Mutating a nanobody against a DUF4982 domain-containing protein

The target is a DUF4982 domain-containing protein from Bacteroidaceae, possibly a single domain of it: MKGDTAFFYSVLYRMLTLNGKSLGRKETGKDTYYAEFEVSYKPGKLEAIGYRNGKKVGTCKLETTGSVSKIQANPVWKEMSRDGKDINIIEIRLTDDKGRTVPEAENEIIVSVTGGAKLIGIDSPNLYYTGNFKTDRRKAQNGTLLVTVQSNGKNEKTVINLSSKGIKDTTISF

The starting nanobody, numbered sequentially along the chain, is: EVQLVESGGGVVQPGGSLRLSCVASRITSDRNYIAWYRQTPGNQRDWLATINYKGRTGYADSVKGRFTVSRDNAKNTVYLQMNSLRPEDTALYYCRDLFYQYWGQGTLVTVSS

In silico complex, binder last:
């Protein structure tokens, strides 16, 4: 989709806007339960607006973005107990320079956990991974990953470093 | 073996409420972390909310203030109370055991007038 045409499919929505400007309104056909729009790819906010009997009944929002330039890390909790049992979850997003999650971004993210926790999974790790080899990296899916860490029982801050080729590292602690 | 069964999905008008249930076979484990996700066609499953074994909760920004996760250990059940529902909340809703990485089968929520 880079610099070319993007197609949108919407079952519930019949009008598409880009940055508030209408790209058209389409009726769903008798043989389809979706509307199809052809648009040139540009950064901005795409909104599909659904109507029923002439009244707006809903919207679905997508933002088109610039290229991936940042790793954003948001822990679910600001703190984690140091009891050797507690878990924290970190939401990772690959974003452009405006903080918008880049759709379909698949950049590989390498996770380093030090201090008071250990890495126990990235996205949907198999908990029965028991070898001396641990997966410390994974490609994002749709610009996102989840990282799961567990207290190792030490009374130390947990430090998580996130790196990806061509992107400045992001570090968080708690 | 952990088994997760969701229920409580259905059709509701915009502005309405639904409560989803997730029954888990090992609710009493001190490693029980249950999360709710939802999925629309063609998209990955999006995380919504999590509750841990002590009842501590966390929420995605998109649902803060509208959705509440809670648990009833006597019934081995985690709930997702969804208020002020919008058509954009229409999705298949899943519960997931974050520690053992199991998913339920999903329950459909449709918000439409």
């Amino acid at each position: 989709m880079k610099g070319d045409t993007a197609f949108f499919y919407s079952v519930l929505y019949r009008m598409l806007t880009l940055n508030g400007k209408s790209l058209g309104r389409k009726e769903t056909g008798k043989d389809t339960y979706y509307a199809e729009f052809e648009v040139s790819y540009k950064p901005g906010k795409l909104e599909a607006i659904g109507y029923r009997n002439g009244k707006k009944v809903g919207t679905c929002k997508l933002e088109t973005t610039g290229s991936v330039s940042k790793i954003q890390a948001n822990p679910v909790w600001k703190e984690m107990s140091r009891d050797g049992k507690d878990i924290n979850i970190i939401e990772i997003r690959l974003t452009d320079d405006k903080g918008r999650t880049v759709p379909e971004a698949e950049n590989e993210i390498i996770v380093s956990v030090t201090g008071g926790a250990k890495l126990i999974g990235i996205d949907s790790p198999n908990l029965y991974y028991t070898g001396n080899f641990k997966t410390d990296r994974r490609k994002a899916q749709n610009g996102t990953l989840l990282v799961t860490v567990q207290s190792n029982g030490k009374n130390e801050k947990t430090v998580i470093n996130l790196s990806s080729k061509g992107i400045k590292d992001t570090t968080i602690s708690f | 073996e952990v088994q997760l069964v969701e229920s409580g999905g259905g059709v509701v008008q915009p502005g309405g409420s639904l409560r989803l249930s997730c029954v888990a076979s090992r609710i009493t484990s001190d490693r029980n972390y249950i999360a709710w996700y939802r999925q629309t066609p063609g998209n990955q499953r999006d995380w919504l909310a999590t509750i841990n074994y002590k009842g501590r909760t966390g929420y995605a920004d998109s649902v803060k203030g509208r959705f509440t996760v809670s648990r009833d250990n006597a019934k081995n059940t985690v709930y997702l109370q969804m208020n002020s529902l919008r058509p954009e909340d229409t999705a298949l809703y899943y519960c997931r055991d974050l520690f053992y990485q199991y998913w339920g089968q999903g329950t459909l929520v449709t918000v439409s007038s």

All structures and binding effects here are computational predictions, with no experimental measurement behind them.

Mutant 1. How would you characterise the binding outcome of T57M with Y102V, taking the starting design as the parent?

Prediction: Essentially unchanged binding, so the parent stays. The binder's Thr57, in CDR2, hydrogen-bonds to the target's Trp77 through its backbone, and methionine keeps that bond. Position 102, in CDR3, has no lasting contact as tyrosine or valine. Neither original side chain appears to contribute much.

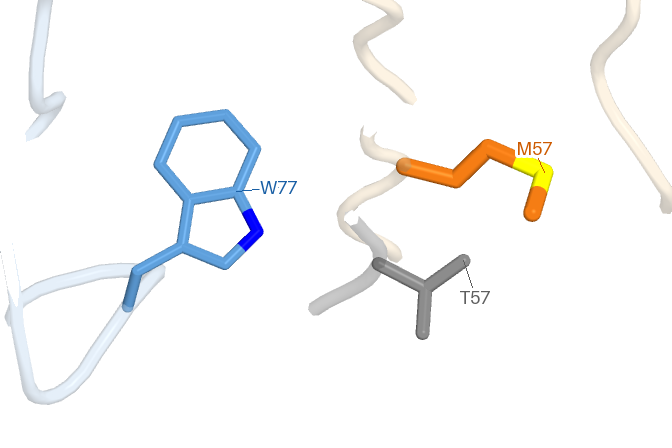
T57M beside the target's Trp77, with the old side chain in gray, the new one in orange and the target's residues in blue. In every panel, a dashed line is a polar contact in that particular model; a bond that most other predictions lack is treated as absent in the text.

Mutant 2. Which label fits G58V with R96L: beneficial, detrimental or neutral?

Prediction: Detrimental, and the parent is retained. The binder's Gly58, in CDR2, grazes the target's Val76 and Trp77, while Arg96, in CDR3, hydrogen-bonds to the backbone of the target's Asp123. The mutant cannot be placed reliably on the target. Valine may crowd the spot glycine occupies, and leucine's side chain cannot hydrogen-bond, but the two effects cannot be separated.

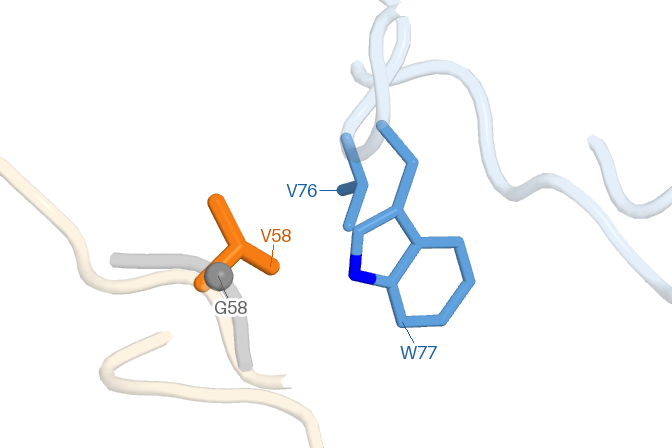
G58V with the target's Val76 and Trp77.

Mutant 3. True or false: relative to the parent, R31E with Y100S would favor binding.

Prediction: True, and this mutant becomes the parent. The binder's Arg31 (CDR1) and Tyr100 (CDR3) only brush the target's Gln150 and Leu127, respectively. Afterwards, Glu31 has no persistent contact and Ser100 skims the target's Asn126.

The binder also shifts. Its Trp47 gains contact with the target's Ile89 and its Leu98 with Pro125, while its Tyr33, Tyr37 and Thr50 lose their packing against Trp77, Leu146 and Ile89, respectively. The gain may come from this reseating, since the mutated residues' own contacts do not explain it.

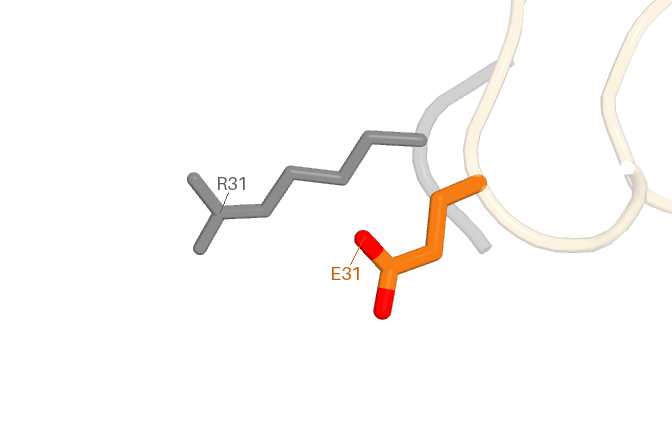
R31E, with the old binder laid onto the new pose and no target residue close enough to draw.

Mutant 4. What does I34M with S100R do to binding?

Prediction: It impairs binding, so neither mutation is kept. Position 34, in CDR1, has no regular contact before or after, and Arg100 gives up serine's light touch on the target's Asn126. In the shifted pose, the binder's Arg96 gains a salt bridge to the target's Asp123, but its Tyr33 loses a hydrogen bond to Asp86 and its Leu98 leaves Pro125. Those losses may outweigh the new charge pair.

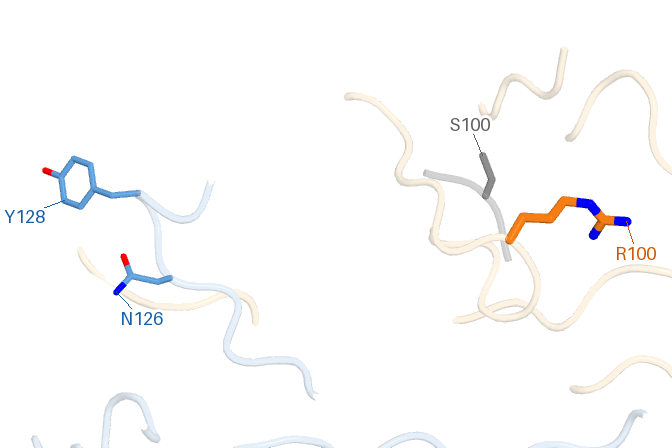
S100R with the target's Asn126 and Tyr128.

Mutant 5. Are R56G, T57S and G58A together tolerated without loss of affinity?

Prediction: No, a great deal of affinity is lost, and the parent stands. In CDR2, the binder's Arg56 lies against the target's Trp77 and forms a salt bridge with Asp86. Arginine suits this site, offering a long, flat-ended side chain to the aromatic ring and a positive charge to the acid. Glycine offers neither. Serine could in principle keep the backbone bond at 57, while alanine adds a methyl group near the target's Val76 and Trp77. No dependable binding pose emerges, with the loss of arginine a plausible cause.

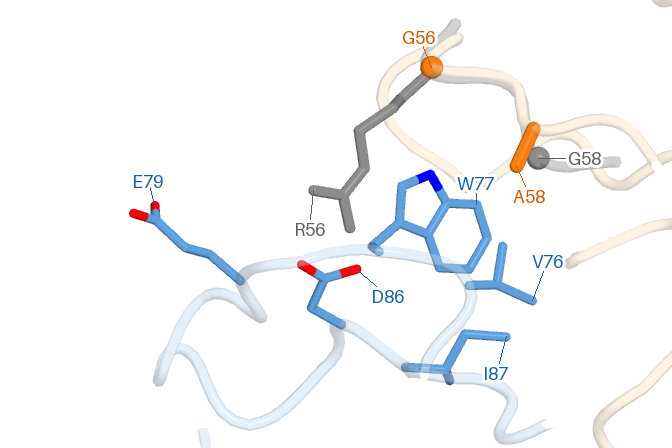
R56G and G58A with the target's Val76, Trp77, Glu79, Asp86 and Ile87.

Mutant 6. How would you characterise the binding outcome of I34M, T57K and R96K together?

Prediction: Improved binding, and all three mutations pass into the new parent. The binder's Met34 still makes no lasting contact, and Lys57 preserves the backbone hydrogen bond to the target's Trp77. Lys96 drops the hydrogen bond that Arg96 makes to the target's Ser124 in the outgoing parent, and the binder's Leu98 loses its packing against Pro125. These contacts do not account for the improvement. They do suggest that a hydrogen bond from position 96 is dispensable, and I34M, also present in mutant 4, is evidently acceptable in this combination.

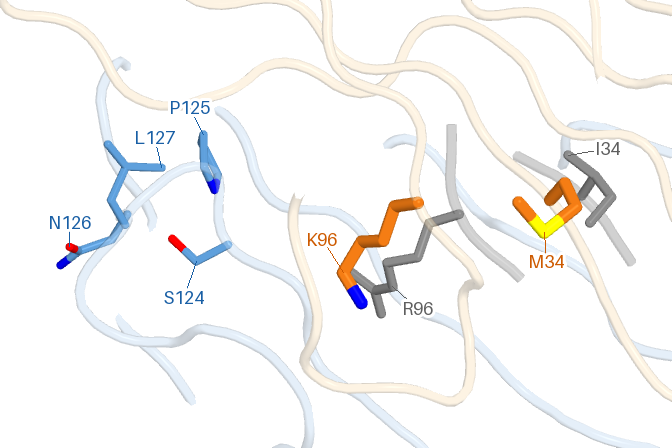
R96K and I34M with the target's Ser124, Pro125, Asn126 and Leu127.

Mutant 7. Is Y33R with N52R beneficial, detrimental or neutral?

Prediction: Detrimental, so the parent is unchanged. The binder's Tyr33, in CDR1, rests against the target's Ile87 and hydrogen-bonds to its backbone and to Asp86. Arg33 keeps none of this. In CDR2, Arg52 takes over a similar role: where asparagine only grazes Asp86, arginine forms a salt bridge with it, lies against Trp77 and Ile87, and bonds to the Ile87 backbone.

The pose moves, however. Although the binder's Tyr53 and Leu98 gain packing, its Trp47 leaves the target's Ile89, and its Arg56 loses both the Asp86 salt bridge and a hydrogen bond to the Glu79 backbone. The new arginine seems to compete with Arg56 for the same acid.

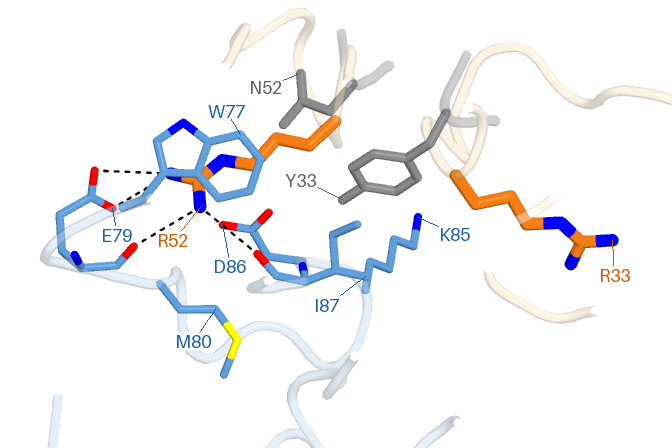
N52R and Y33R with the target's Trp77, Glu79, Met80, Lys85, Asp86 and Ile87.

Mutant 8. True or false: E31Q, G58I and Y59F together would favor binding over the parent.

Prediction: False; they would strongly disfavor it, and all are discarded. In this parent the binder's Glu31 forms a salt bridge with the target's Lys85, which neutral glutamine cannot reproduce. Isoleucine puts a branched side chain at 58, and phenylalanine removes the hydroxyl of Tyr59, a CDR2 residue lightly touching the target's Val76 and Glu91. The complex has no trustworthy arrangement, so crowding at 58 is only one possible explanation.

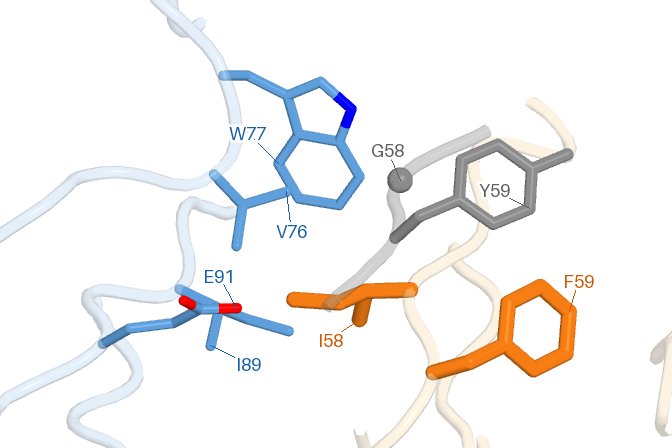
G58I and Y59F with the target's Val76, Trp77, Ile89 and Glu91.

Mutant 9. What effect do K54L, R56Y and G58V together have on binding?

Prediction: They impair it severely, and the parent remains. The binder's Lys54, in CDR2, pairs with the target's Asp83, and Arg56 with Asp86, so leucine and tyrosine remove the charges facing these acids. Tyrosine might still lie against the target's Trp77, but valine adds bulk next to that ring. The mutant finds no convincing position on the target.

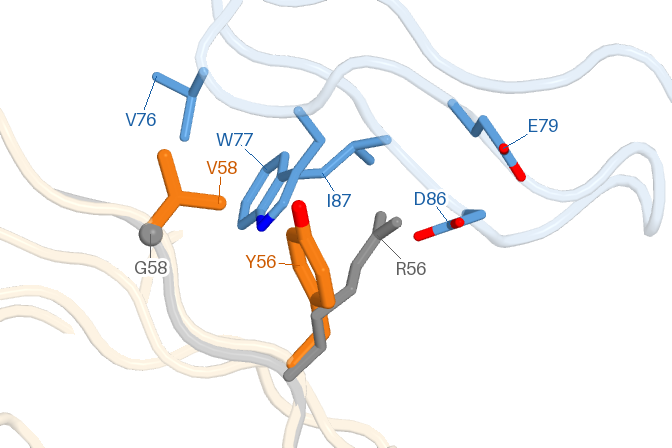
R56Y and G58V, laid onto the earlier design's pose, with the target's Val76, Trp77, Glu79, Asp86 and Ile87.

Mutant 10. Can the binder accept T50D with L98V without losing affinity?

Prediction: No, affinity falls sharply, and both mutations are dropped. The binder's Thr50 (CDR2) and Leu98 (CDR3) make only glancing contact with the target's Ile89 and Ile87, respectively, yet the mutant's placement becomes uncertain. Aspartate may be costly because it brings a charge to a hydrophobic surface, and the shorter valine may cover that surface less well.

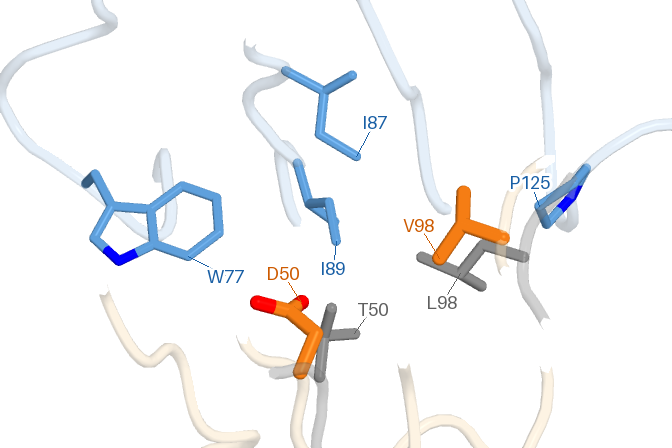
L98V and T50D with the target's Trp77, Ile87, Ile89 and Pro125.

Mutant 11. How would you characterise the binding outcome of Y33W with Y53R?

Prediction: Improved binding, making this the parent. The binder's Trp33 gives up tyrosine's hydrogen bonds to the target's Asp86 and Ile87 backbone, but its larger ring reaches Trp77 as well as Ile87. In CDR2, Arg53 loses tyrosine's hydrogen bond to the target's Asp83 and makes no stable contact. Elsewhere, the binder's Arg56 settles against Asp86 and its Phe99 against Ile87, while its Trp47 leaves Glu91. Better hydrophobic coverage plausibly outweighs the lost hydrogen bonds, though neither mutation is tested alone.

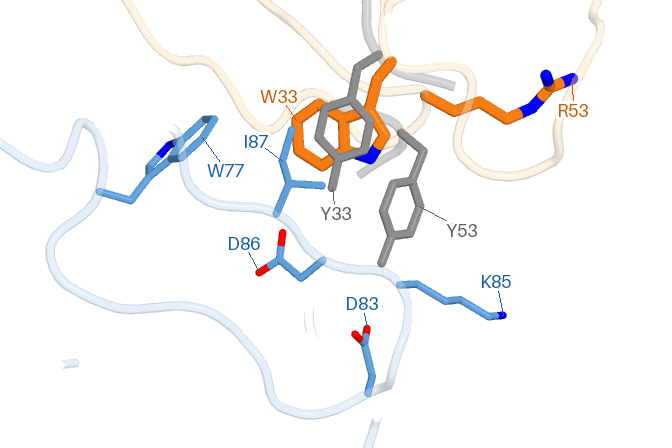
Y33W and Y53R with the target's Trp77, Asp83, Lys85, Asp86 and Ile87.

Mutant 12. Would you label R56F with Y59V beneficial, detrimental or neutral?

Prediction: Strongly detrimental, so the parent holds. Phenylalanine could imitate the way the binder's Arg56 lies against the target's Trp77, but not its salt bridge to Asp86 or its hydrogen bond to the Glu79 backbone. Valine removes the ring that skims the target's Val76 and Glu91. No reliable complex results. As in mutant 9, an aromatic ring appears a poor substitute for arginine, although other mutations accompany it both times.

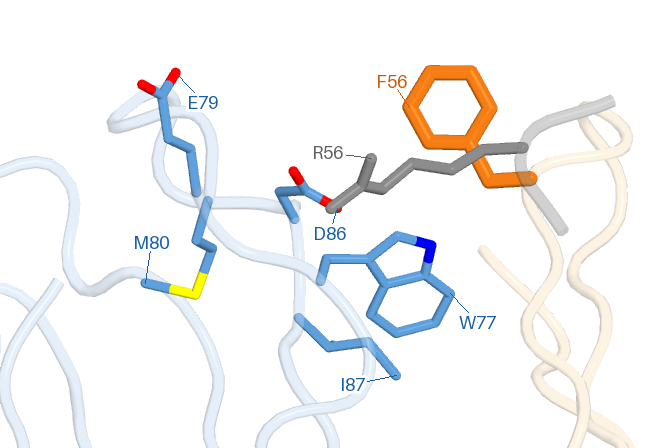
R56F with the target's Trp77, Glu79, Met80, Asp86 and Ile87.

Mutant 13. True or false: Y59G with L98S would favor binding relative to the parent.

Prediction: False; binding would be heavily disfavored, and neither is adopted. In this parent the binder's Leu98 sits against the target's Pro125, a nonpolar contact poorly suited to small, polar serine. Glycine removes the whole Tyr59 side chain, which touches the target only lightly but may help support CDR2. The binding pose is left unresolved, and either change could be responsible.

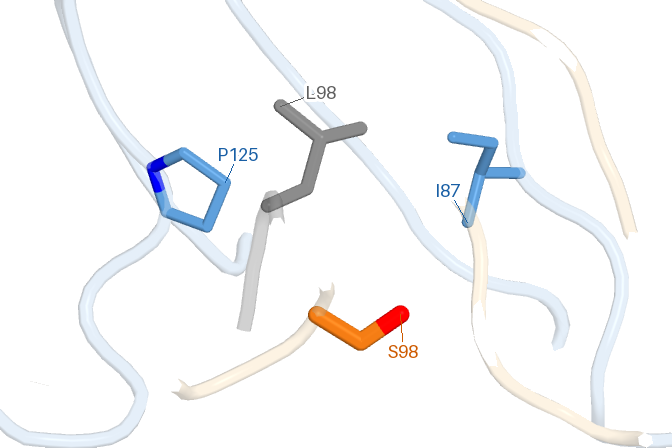
L98S, laid onto the earlier design's pose, with the target's Ile87 and Pro125.

Mutant 14. What do E31H, K57M and Q101F together do to binding?

Prediction: They leave it about the same, and the parent is kept. The binder's His31 lies against the target's Lys85, as Glu31 does in this parent, and Met57 retains the backbone bond to Trp77. In CDR3, Phe101 trades glutamine's packing against the target's Tyr128 for slight contact with Asn126 and Tyr129, while the binder's framework Asp61 gains contact with Glu91. These positions seem permissive, unless small gains and losses cancel.

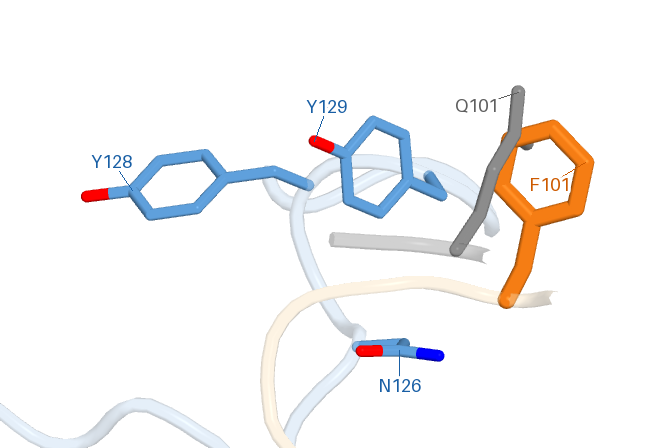
Q101F with the target's Asn126, Tyr128 and Tyr129.

Mutant 15. Is G58S with Y59L tolerated with affinity intact?

Prediction: No, much affinity is lost, and the parent stays. The binder's Ser58 presses against the target's Trp77, which glycine only grazes, while Leu59 loses tyrosine's light contacts with Val76 and Glu91. Closer contact need not be favorable: even a small side chain at 58 may disturb the fit, though the missing tyrosine could also explain the drop.

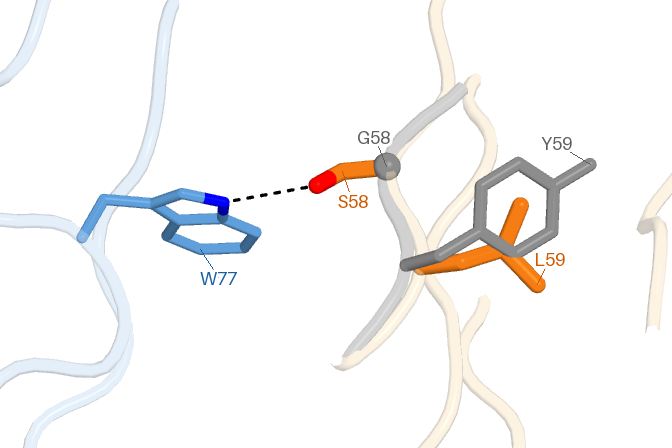
G58S and Y59L, with the old binder laid onto the new pose, beside the target's Trp77.

Mutant 16. How would you characterise the binding outcome of W33Y, T50P and R56G together?

Prediction: Greatly impaired binding, so none is carried forward. The binder's Tyr33 regains a hydrogen bond to the target's Asp86 and lies against it and Ile87, but loses tryptophan's reach to Trp77. Pro50 keeps threonine's contact with Trp77 and adds Ile89. Gly56 makes only a backbone hydrogen bond to Trp77, forfeiting arginine's packing, Asp86 salt bridge and Glu79 backbone bond.

As the pose shifts, the binder's Asn52, Arg53 and Lys54 pick up the target's Trp77, Asp83 and Ser81, respectively, while its Glu31, Gln44 and Trp47 lose their packing against Lys85, Gln141 and Ile89. The new contacts apparently cannot compensate.

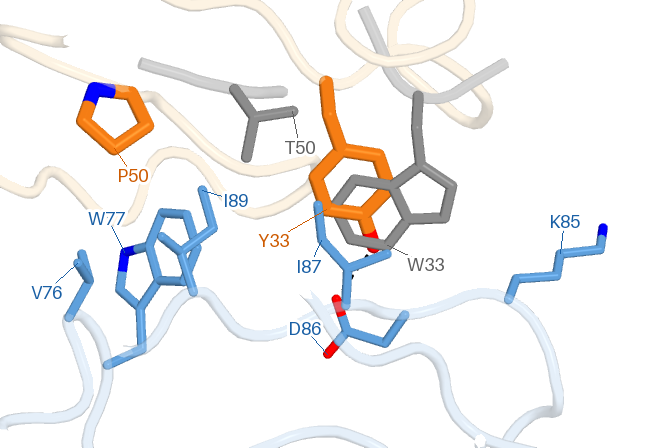
W33Y and T50P with the target's Val76, Trp77, Lys85, Asp86, Ile87 and Ile89.

The best design overall is mutant 11, which carries R31E, Y33W, I34M, Y53R, T57K, R96K and Y100S. It is predicted to bind far better than the starting nanobody, with a confidently modelled interface. Its sequence is: EVQLVESGGGVVQPGGSLRLSCVASRITSDENWMAWYRQTPGNQRDWLATINRKGRKGYADSVKGRFTVSRDNAKNTVYLQMNSLRPEDTALYYCKDLFSQYWGQGTLVTVSS

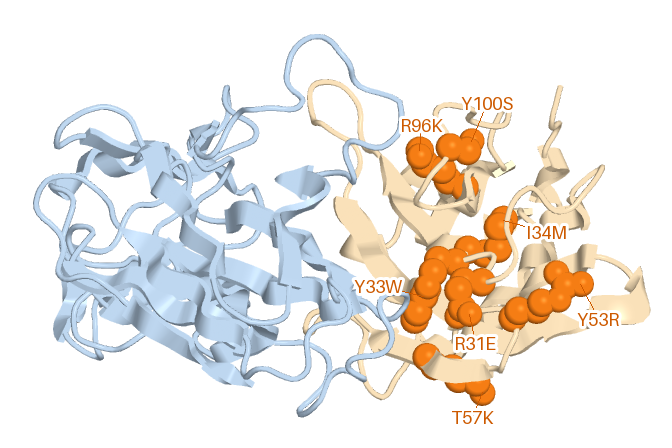
The whole final complex, with the target in pale blue, the binder in pale orange and the side chains that differ from the start as orange spheres.

What does this target want from a binder? The predictions favor hydrophobic coverage of its Trp77 and Ile87, together with a positive charge for its Asp86. On the binder, that means a large aromatic residue at 33, tryptophan in the best design, and arginine at 56, which meets Trp77, Asp86 and the Glu79 backbone at once. The binder's Thr50 adds contact with Trp77, its framework Trp47 covers Val76, Ile89 and Leu146, its Leu98 meets Pro125, and its Phe99 meets Ile87 and Ile120. Position 57 bonds through its backbone and accepts threonine, methionine or lysine, and positions 31 and 101 also appear flexible.

The predictions favor keeping the binder's Arg56, Gly58, Tyr59 and Leu98, since every mutant replacing any of them fares worse, although always with other mutations present. They also argue against an acid at 50, near the target's hydrophobic surface, and against trading the ring at 33 for arginine while adding a rival for Asp86 at 52.